Designing a minibinder against an N6-adenine methyltransferase

A phenylalanine presents its aromatic ring from a loop of the target, an N6-adenine methyltransferase from Chlorarachniophyceae, and a 68-residue minibinder is modelled against the surrounding surface. All structures and effects on binding described here are computed, not measured, and may be mistaken.

Target sequence: MEGKESKKRNKFLLRTKEDGDLNQYWYSLNTIDAMVKEVMENAKVCAFLSTPSVYFSLPKKSELRTNSKVFDLDKRFKKDPGFVEYDFNKPDEIPKEIHGKFDYVVIDPPFITEEVLTLYAKAAKLLLQEEGKILISTLVENAAIVKKLYGGMPCKFQPSIPKLVYQYNFYTNYEASALKETNPEIAG

Starting binder: MRKLTEEEKEELRKRFQEEYPEFYEEHKEELEEIFELGLTEEGQKKIRKLNDKMSEEAQKLLFEYLFR

Backbone model:
Amino acid sequence: MEGKESKKRNKFLLRTKEDGDLNQYWYSLNTIDAMVKEVMENAKVCAFLSTPSVYFSLPKKSELRTNSKVFDLDKRFKKDPGFVEYDFNKPDEIPKEIHGKFDYVVIDPPFITEEVLTLYAKAAKLLLQEEGKILISTLVENAAIVKKLYGGMPCKFQPSIPKLVYQYNFYTNYEASALKETNPEIAG
Amino acid sequence: MRKLTEEEKEELRKRFQEEYPEFYEEHKEELEEIFELGLTEEGQKKIRKLNDKMSEEAQKLLFEYLFR
Repeated sequence: MEGKESKKRNKFLLRTKEDGDLNQYWYSLNTIDAMVKEVMENAKVCAFLSTPSVYFSLPKKSELRTNSKVFDLDKRFKKDPGFVEYDFNKPDEIPKEIHGKFDYVVIDPPFITEEVLTLYAKAAKLLLQEEGKILISTLVENAAIVKKLYGGMPCKFQPSIPKLVYQYNFYTNYEASALKETNPEIAG
Repeated sequence: MRKLTEEEKEELRKRFQEEYPEFYEEHKEELEEIFELGLTEEGQKKIRKLNDKMSEEAQKLLFEYLFR
């Protein structure tokens, strides 16, 4: 009983309401857990672009949590030592000291247009080491755009986002590990 | 990003008027802006602000047209 309650509880989801002015939509707990597993298996230093729910769900004592940074406009997170204020319209304002320092980026753009996806791709290019890994979440209809901009291919695991009535995919530029399994929350 | 044709906007308006008449009347200005803007960034911002007031079924109707 205690084990199930612990796995059902996520402090970020309990404490942090979605901010509509920032167009925030949180993933389900099950989806966050799958993303955390994927990143933990494949990253040593991760940049979380507009994905605070995943960053704050990393095990606090993990080397990954300590080495990683979260990039967001949401100033509720500004006290975290890994926080970087980030406006996706201004990727060139990302501090040059951290350019090329990340082996992995996670991206959850708040908007689905190609223009916004292009701006996030520029940010990812600035931040990633050579041969860096990318996990991006966006509309299933954006698959061609994601392939063009990120070299990303859809994962079998689709995100569950309770307040969205339309479907996203996860896309990676590498062969996913945890995200190669079907999401049990998505009917099929 | 795709914008609705005039015919699609008229059809969607008529469906909202028929299926969700009170909601359409109360939020007509916001809905008509969304019909015009579609899934542009500005349109998505307006949809987000209206989502908390819109039933899941009404949201599905809206996106049925926006994703055509």

Initially, the binder's third helix lays Glu41, Gln44 and Lys45 against that ring, target Phe111. Further along, binder Arg48 forms a salt bridge with target Glu18 and hydrogen-bonds to the backbone of target Gln24, while binder Asn51 hydrogen-bonds to target Tyr25. The fourth helix covers the target's Val165, Tyr166 and Leu139. Each candidate carries mutations in the binder and is compared with the incumbent, the best design so far.

Mutating glutamine 44 to tyrosine gives a poorer predicted binder. The glutamine rests against target Phe111 and Ile112 and hydrogen-bonds to the latter's backbone. With tyrosine the model finds no reliable arrangement, perhaps because the rigid ring is too bulky here.

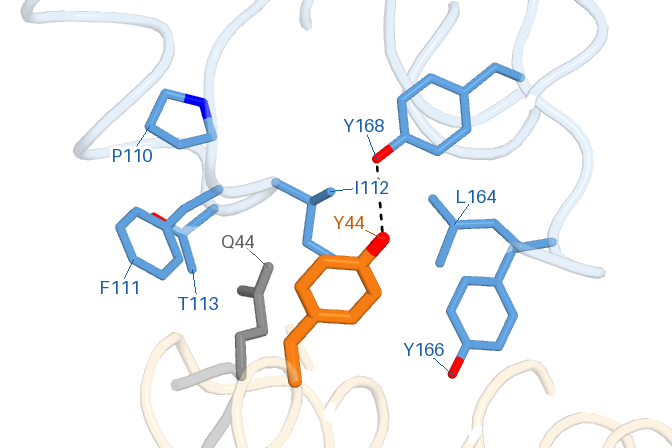
Glutamine 44 to tyrosine near target Phe111 and Ile112, with the old side chain gray, the new one orange and target residues blue. The close-ups each come from a single predicted structure, whose polar contacts are dashed; some don't hold up in repeat predictions, and the text doesn't count them.

With asparagine 51 to methionine, alanine 58 to glutamine and phenylalanine 67 to glutamate, the candidate is much less likely to bind, by the model. Its placement is uncertain. Trading a ring for a charge beside target Leu139 and Tyr166 may be costly, but the mutations cannot be separated.

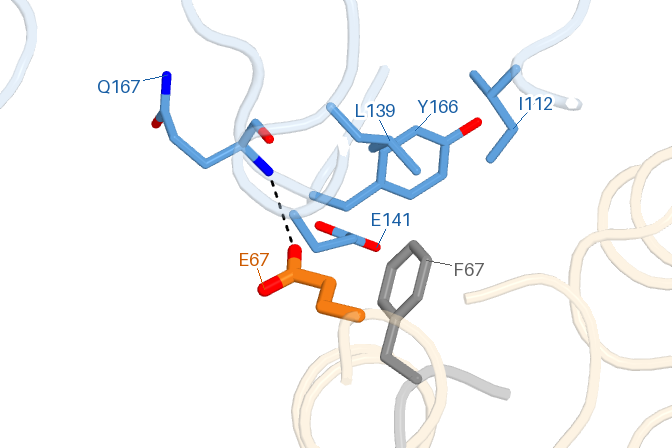
Phenylalanine 67 to glutamate near target Leu139, Glu141 and Tyr166.

Combining glutamine 44 to tyrosine, arginine 48 to histidine and asparagine 51 to lysine makes a far poorer predicted binder. No dependable complex emerges. The tyrosine is already unfavorable alone, and histidine probably lacks the reach and charge to pair with target Glu18.

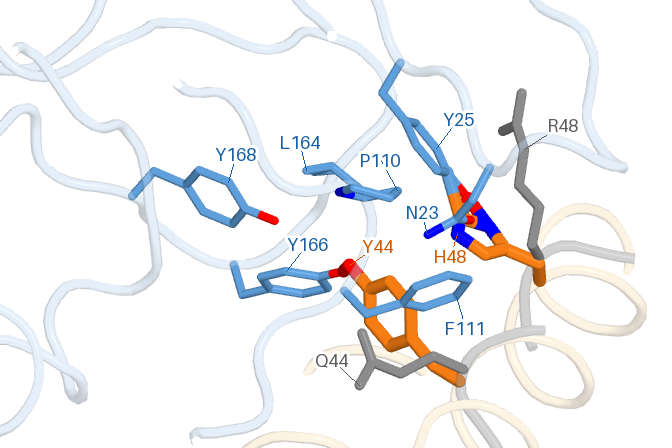
Arginine 48 to histidine and glutamine 44 to tyrosine near target Tyr25 and Phe111.

Asparagine 51 to leucine leaves predicted binding about the same. The hydrogen bond to target Tyr25 gives way to nonpolar contact with that residue, apparently an even exchange. The starting design remains the incumbent.

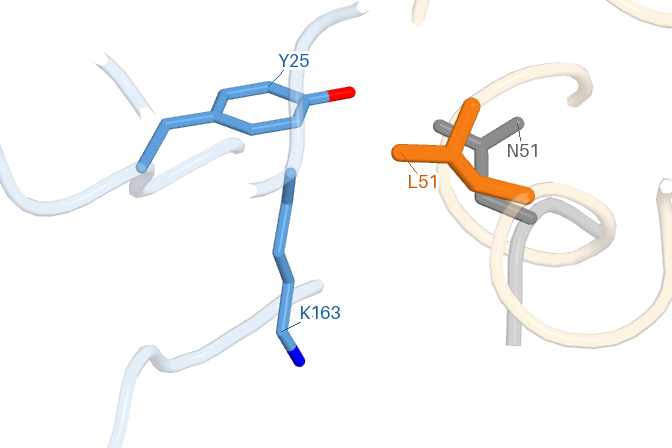
Asparagine 51 to leucine beside target Tyr25 and Lys163.

A candidate carrying glutamine 44 to lysine, glutamate 57 to asparagine and phenylalanine 67 to glutamine is a much poorer predicted binder. The model cannot place it securely. Position 57 has no lasting target contact, so suspicion falls on the charge brought beside target Phe111 and the ring withdrawn from target Leu139.

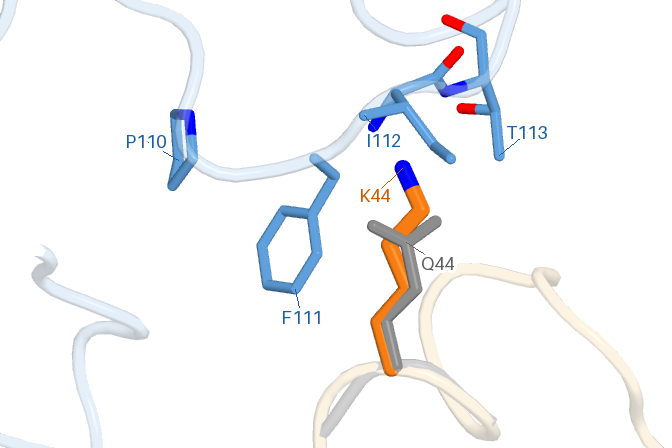
Glutamine 44 to lysine, laid onto the earlier pose, near target Phe111 and Ile112.

Arginine 48 to methionine, glutamine 59 to valine and phenylalanine 67 to methionine together make the design less likely to bind, by the model. The binding geometry is unresolved. Methionine cannot reproduce the arginine's polar bonds, and valine may be too short to reach target Val165 as the glutamine does.

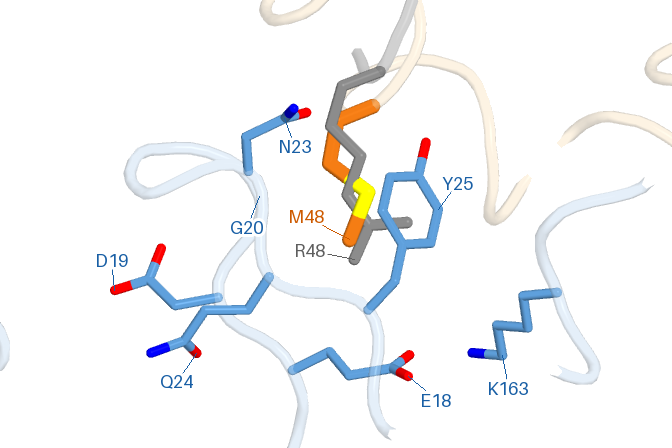
Arginine 48 to methionine near target Glu18, Gln24 and Tyr25.

A far poorer predicted binder results from glutamate 41 to aspartate, arginine 48 to threonine and lysine 60 to glutamate. It has no trustworthy docked structure. The lysine only grazes target Val165, so the shortened side chains facing target Phe111 and Tyr25 seem likelier causes.

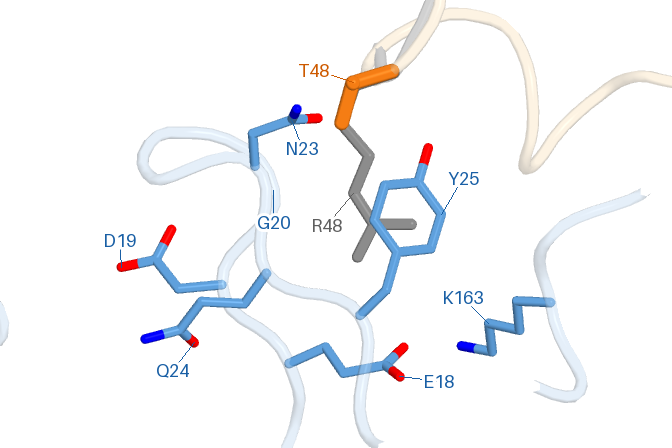
Arginine 48 to threonine, laid onto the earlier pose, near target Glu18, Gln24 and Tyr25.

Glutamine 44 to leucine, lysine 45 to arginine and phenylalanine 67 to serine yield a better predicted binder, which becomes the incumbent. Leucine gives up the backbone hydrogen bond but offers hydrocarbon to target Phe111 and Ile112. Arginine stays against Phe111 and adds a hydrogen bond to the backbone of target Asp21. These changes plausibly outweigh the losses: serine leaves target Leu139 and Tyr166, merely brushing target Glu141, and binder Arg48 no longer lies snugly on target Asn23.

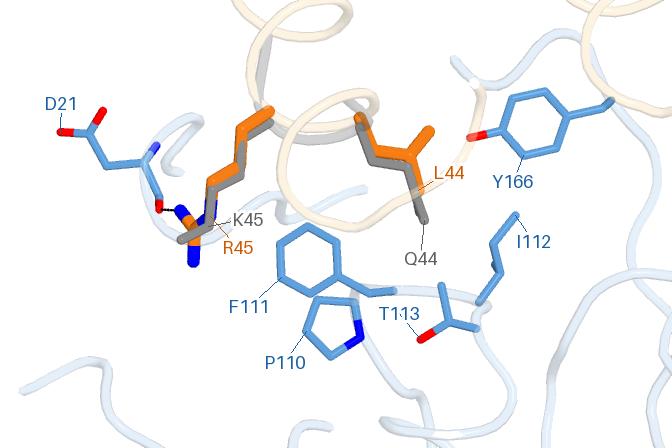
Glutamine 44 to leucine and lysine 45 to arginine near target Asp21, Phe111 and Ile112.

After serine 67 to asparagine, the design is about as likely to bind as before, by the model. The amide reaches target Glu141 and hydrogen-bonds to it, a gain perhaps offset by the cost of displacing water. Serine is retained.

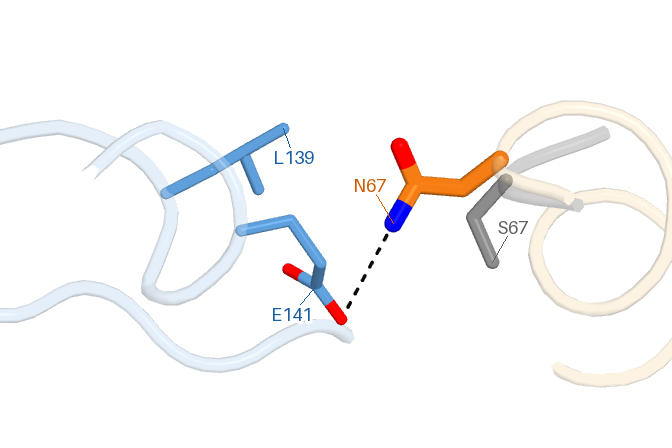
Serine 67 to asparagine beside target Leu139 and Glu141.

Glutamate 56 to alanine produces a much poorer predicted binder. Both side chains make only glancing contact with target Val165, so the contacts do not explain the result.

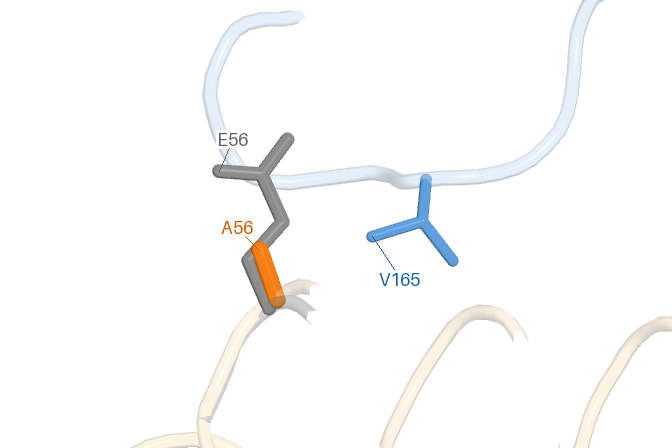
Glutamate 56 to alanine beside target Val165.

The candidate with glutamate 41 to lysine, leucine 44 to arginine and arginine 45 to lysine is far less likely to bind, by the model. No firm pose is found. Positive charges now surround target Phe111, where they may repel one another and resist burial, and the arginine that bonds to target Asp21 is gone.

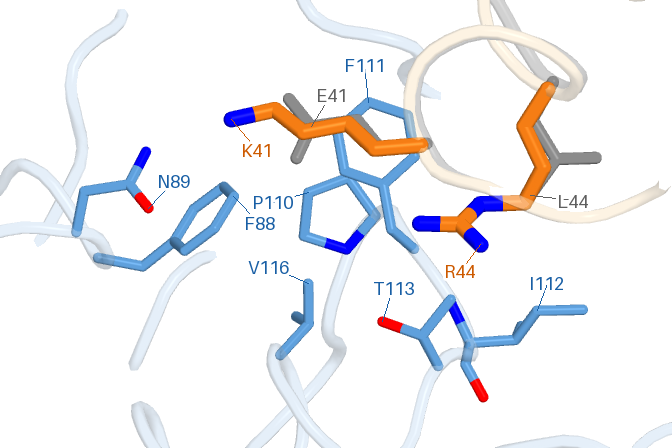
Leucine 44 to arginine and glutamate 41 to lysine, laid onto the earlier pose, near target Phe111 and Ile112.

Arginine 48 to leucine, asparagine 51 to arginine and phenylalanine 63 to tryptophan give a far poorer predicted binder. Its orientation is unsettled. In the incumbent, Arg48 hydrogen-bonds to target Asn23 and the Gln24 backbone, which a leucine side chain cannot do; tryptophan may also crowd target Tyr166.

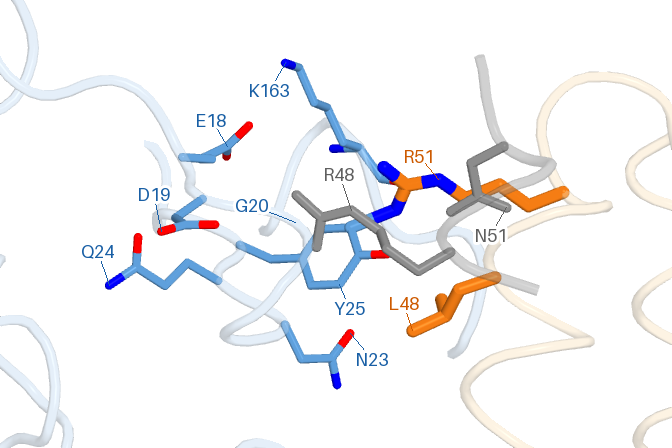
Arginine 48 to leucine and asparagine 51 to arginine near target Asn23, Tyr25 and Lys163.

By the model, leucine 39 to valine, arginine 45 to serine and arginine 48 to tyrosine leave the design much less likely to bind. The new contacts cannot be read reliably. Both arginines anchoring the target's Asp21 to Gln24 stretch are removed, and valine offers target Ile112 less surface.

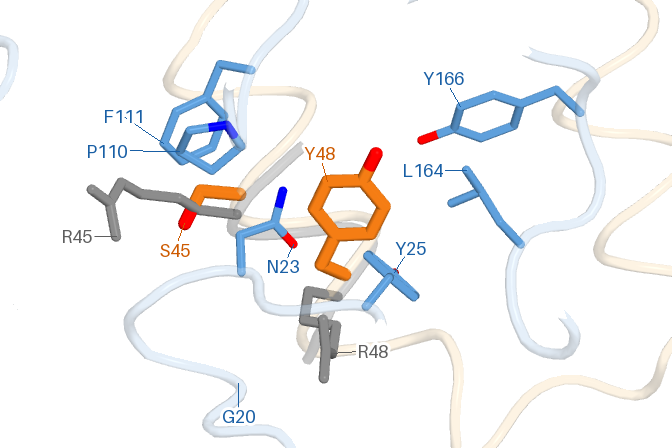
Arginine 48 to tyrosine and arginine 45 to serine, laid onto the earlier pose, near target Asn23, Tyr25 and Phe111.

Glutamate 41 to valine makes a better predicted binder and is carried forward. Either residue touches target Phe111, so the benefit presumably lies in chemistry: a compact hydrophobic group suits an aromatic ring better than a carboxylate that prefers water.

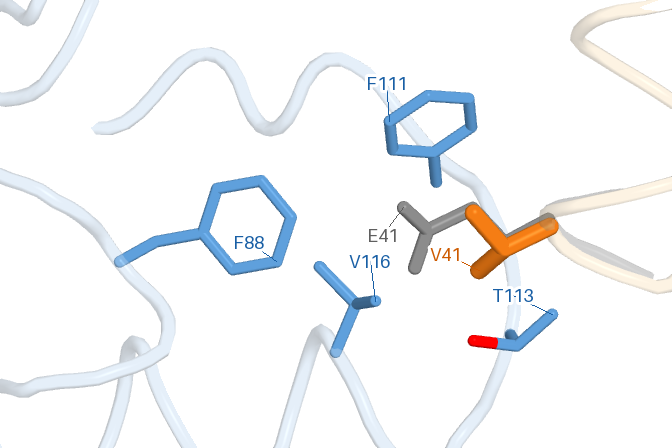
Glutamate 41 to valine near target Phe88, Phe111 and Val116.

With leucine 39 to arginine, valine 41 to alanine and glutamate 56 to aspartate, the candidate is a much poorer predicted binder. The model offers no convincing complex. Alanine would cover less of target Phe111, arginine brings charge near target Ile112, and position 56 has already proved sensitive.

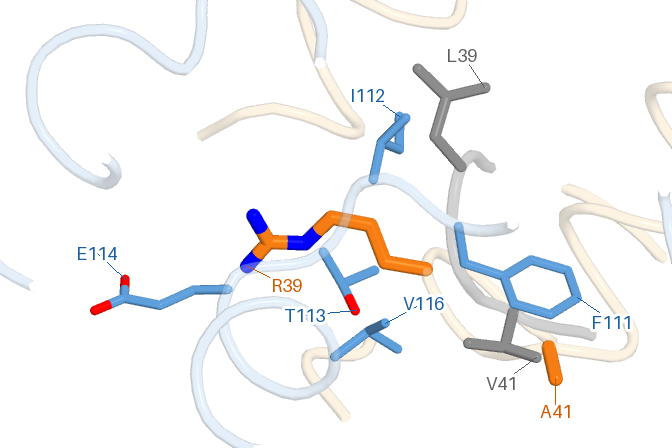
Leucine 39 to arginine and valine 41 to alanine, laid onto the earlier pose, near target Phe111 and Ile112.

Asparagine 51 to glutamine, lysine 60 to arginine and serine 67 to leucine make the design more likely to bind, by the model, and it becomes the incumbent. The longer amide keeps the hydrogen bond to target Tyr25, leans on that residue and bonds to the backbone of target Lys163. Arginine adds a backbone hydrogen bond at target Val165, and leucine restores contact with target Leu139 and Tyr166. Any of these may contribute, although binder Leu44 slips off target Ile112 and binder Phe63 off Leu139.

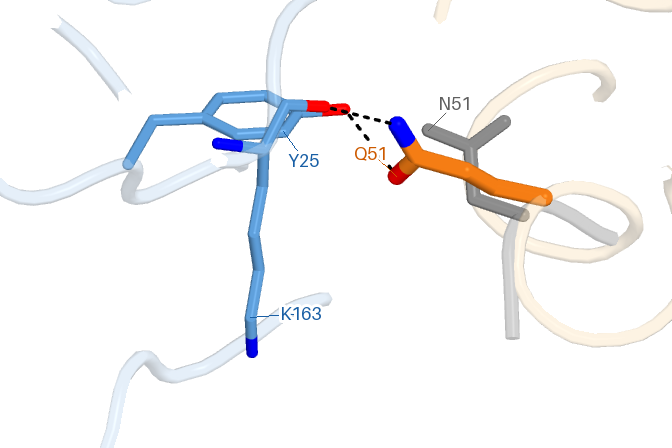
Asparagine 51 to glutamine beside target Tyr25 and Lys163.

Valine 41 to threonine, arginine 45 to isoleucine and glutamine 51 to arginine give a poorer predicted binder. Threonine and isoleucine still meet target Phe111, but the hydrogen bonds from positions 45 and 51 vanish, and Arg51 puts positive charge near target Lys163. Binder Arg48 leaves target Asn23 for a salt bridge with target Glu18. Neither this nor renewed contact of binder Met1 and Leu44 with target Ile112 appears to compensate.

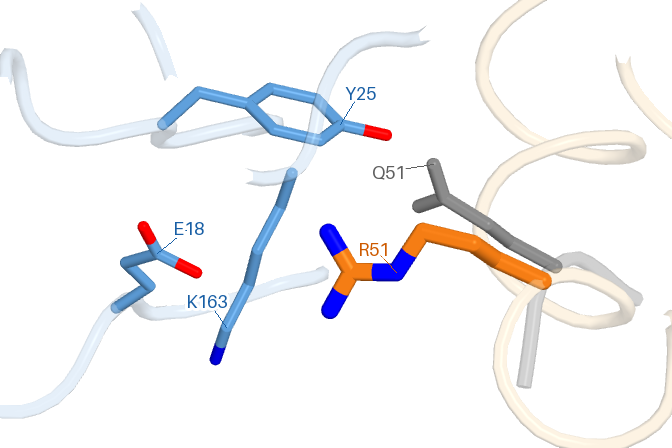
Glutamine 51 to arginine near target Glu18, Tyr25 and Lys163.

The combination of methionine 1 to phenylalanine, arginine 48 to leucine and glutamine 59 to isoleucine is far less likely to bind, by the model. Its position on the target is doubtful. Met1 has no persistent contact to lose, whereas the arginine's hydrogen bonds to target Asn23 and Gln24 are forfeited, a plausible but unisolated cause.

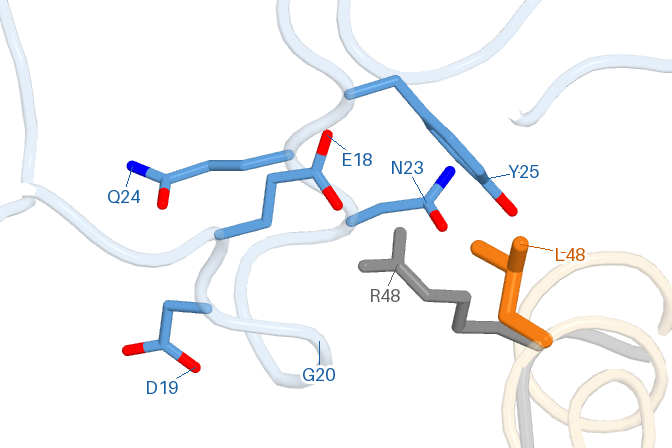
Arginine 48 to leucine, laid onto the earlier pose, near target Asn23, Gln24 and Tyr25.

The best design overall differs from the start by Val41, Leu44, Arg45, Gln51, Arg60 and Leu67. It is a far better predicted binder, with a confidently modelled interface.

Final binder: MRKLTEEEKEELRKRFQEEYPEFYEEHKEELEEIFELGLTVEGLRKIRKLQDKMSEEAQRLLFEYLLR

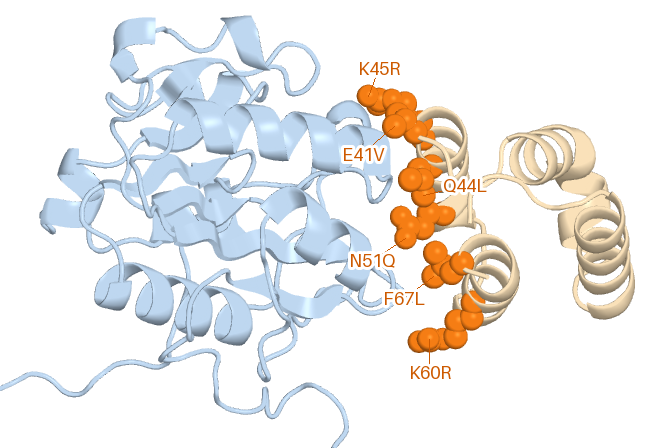
The final complex, with the target pale blue, the binder pale orange and side chains that differ from the start as orange spheres.

The predictions favor modest hydrophobic side chains around target Phe111 and Ile112, supplied by binder Leu39, Val41 and Leu44; only the valine's benefit is shown in isolation. Toward the target's Asp21 to Tyr25 stretch and Lys163, they favor long hydrogen-bond donors that also pack: arginine at binder positions 45 and 48 and glutamine at 51. On the fourth helix, binder Gln59 and Arg60 cover target Val165, while Phe63 and Leu67 give nonpolar cover to the patch formed by target Tyr166 and Leu139, though position 67 tolerates small polar residues.

The same predictions argue against tyrosine at binder position 44 and against losing binder Glu56, despite its faint contact. More tentatively, since these mutations appear only in combinations, they discourage positive charge at binder positions 41, 44 and 51, and any replacement of binder Arg48.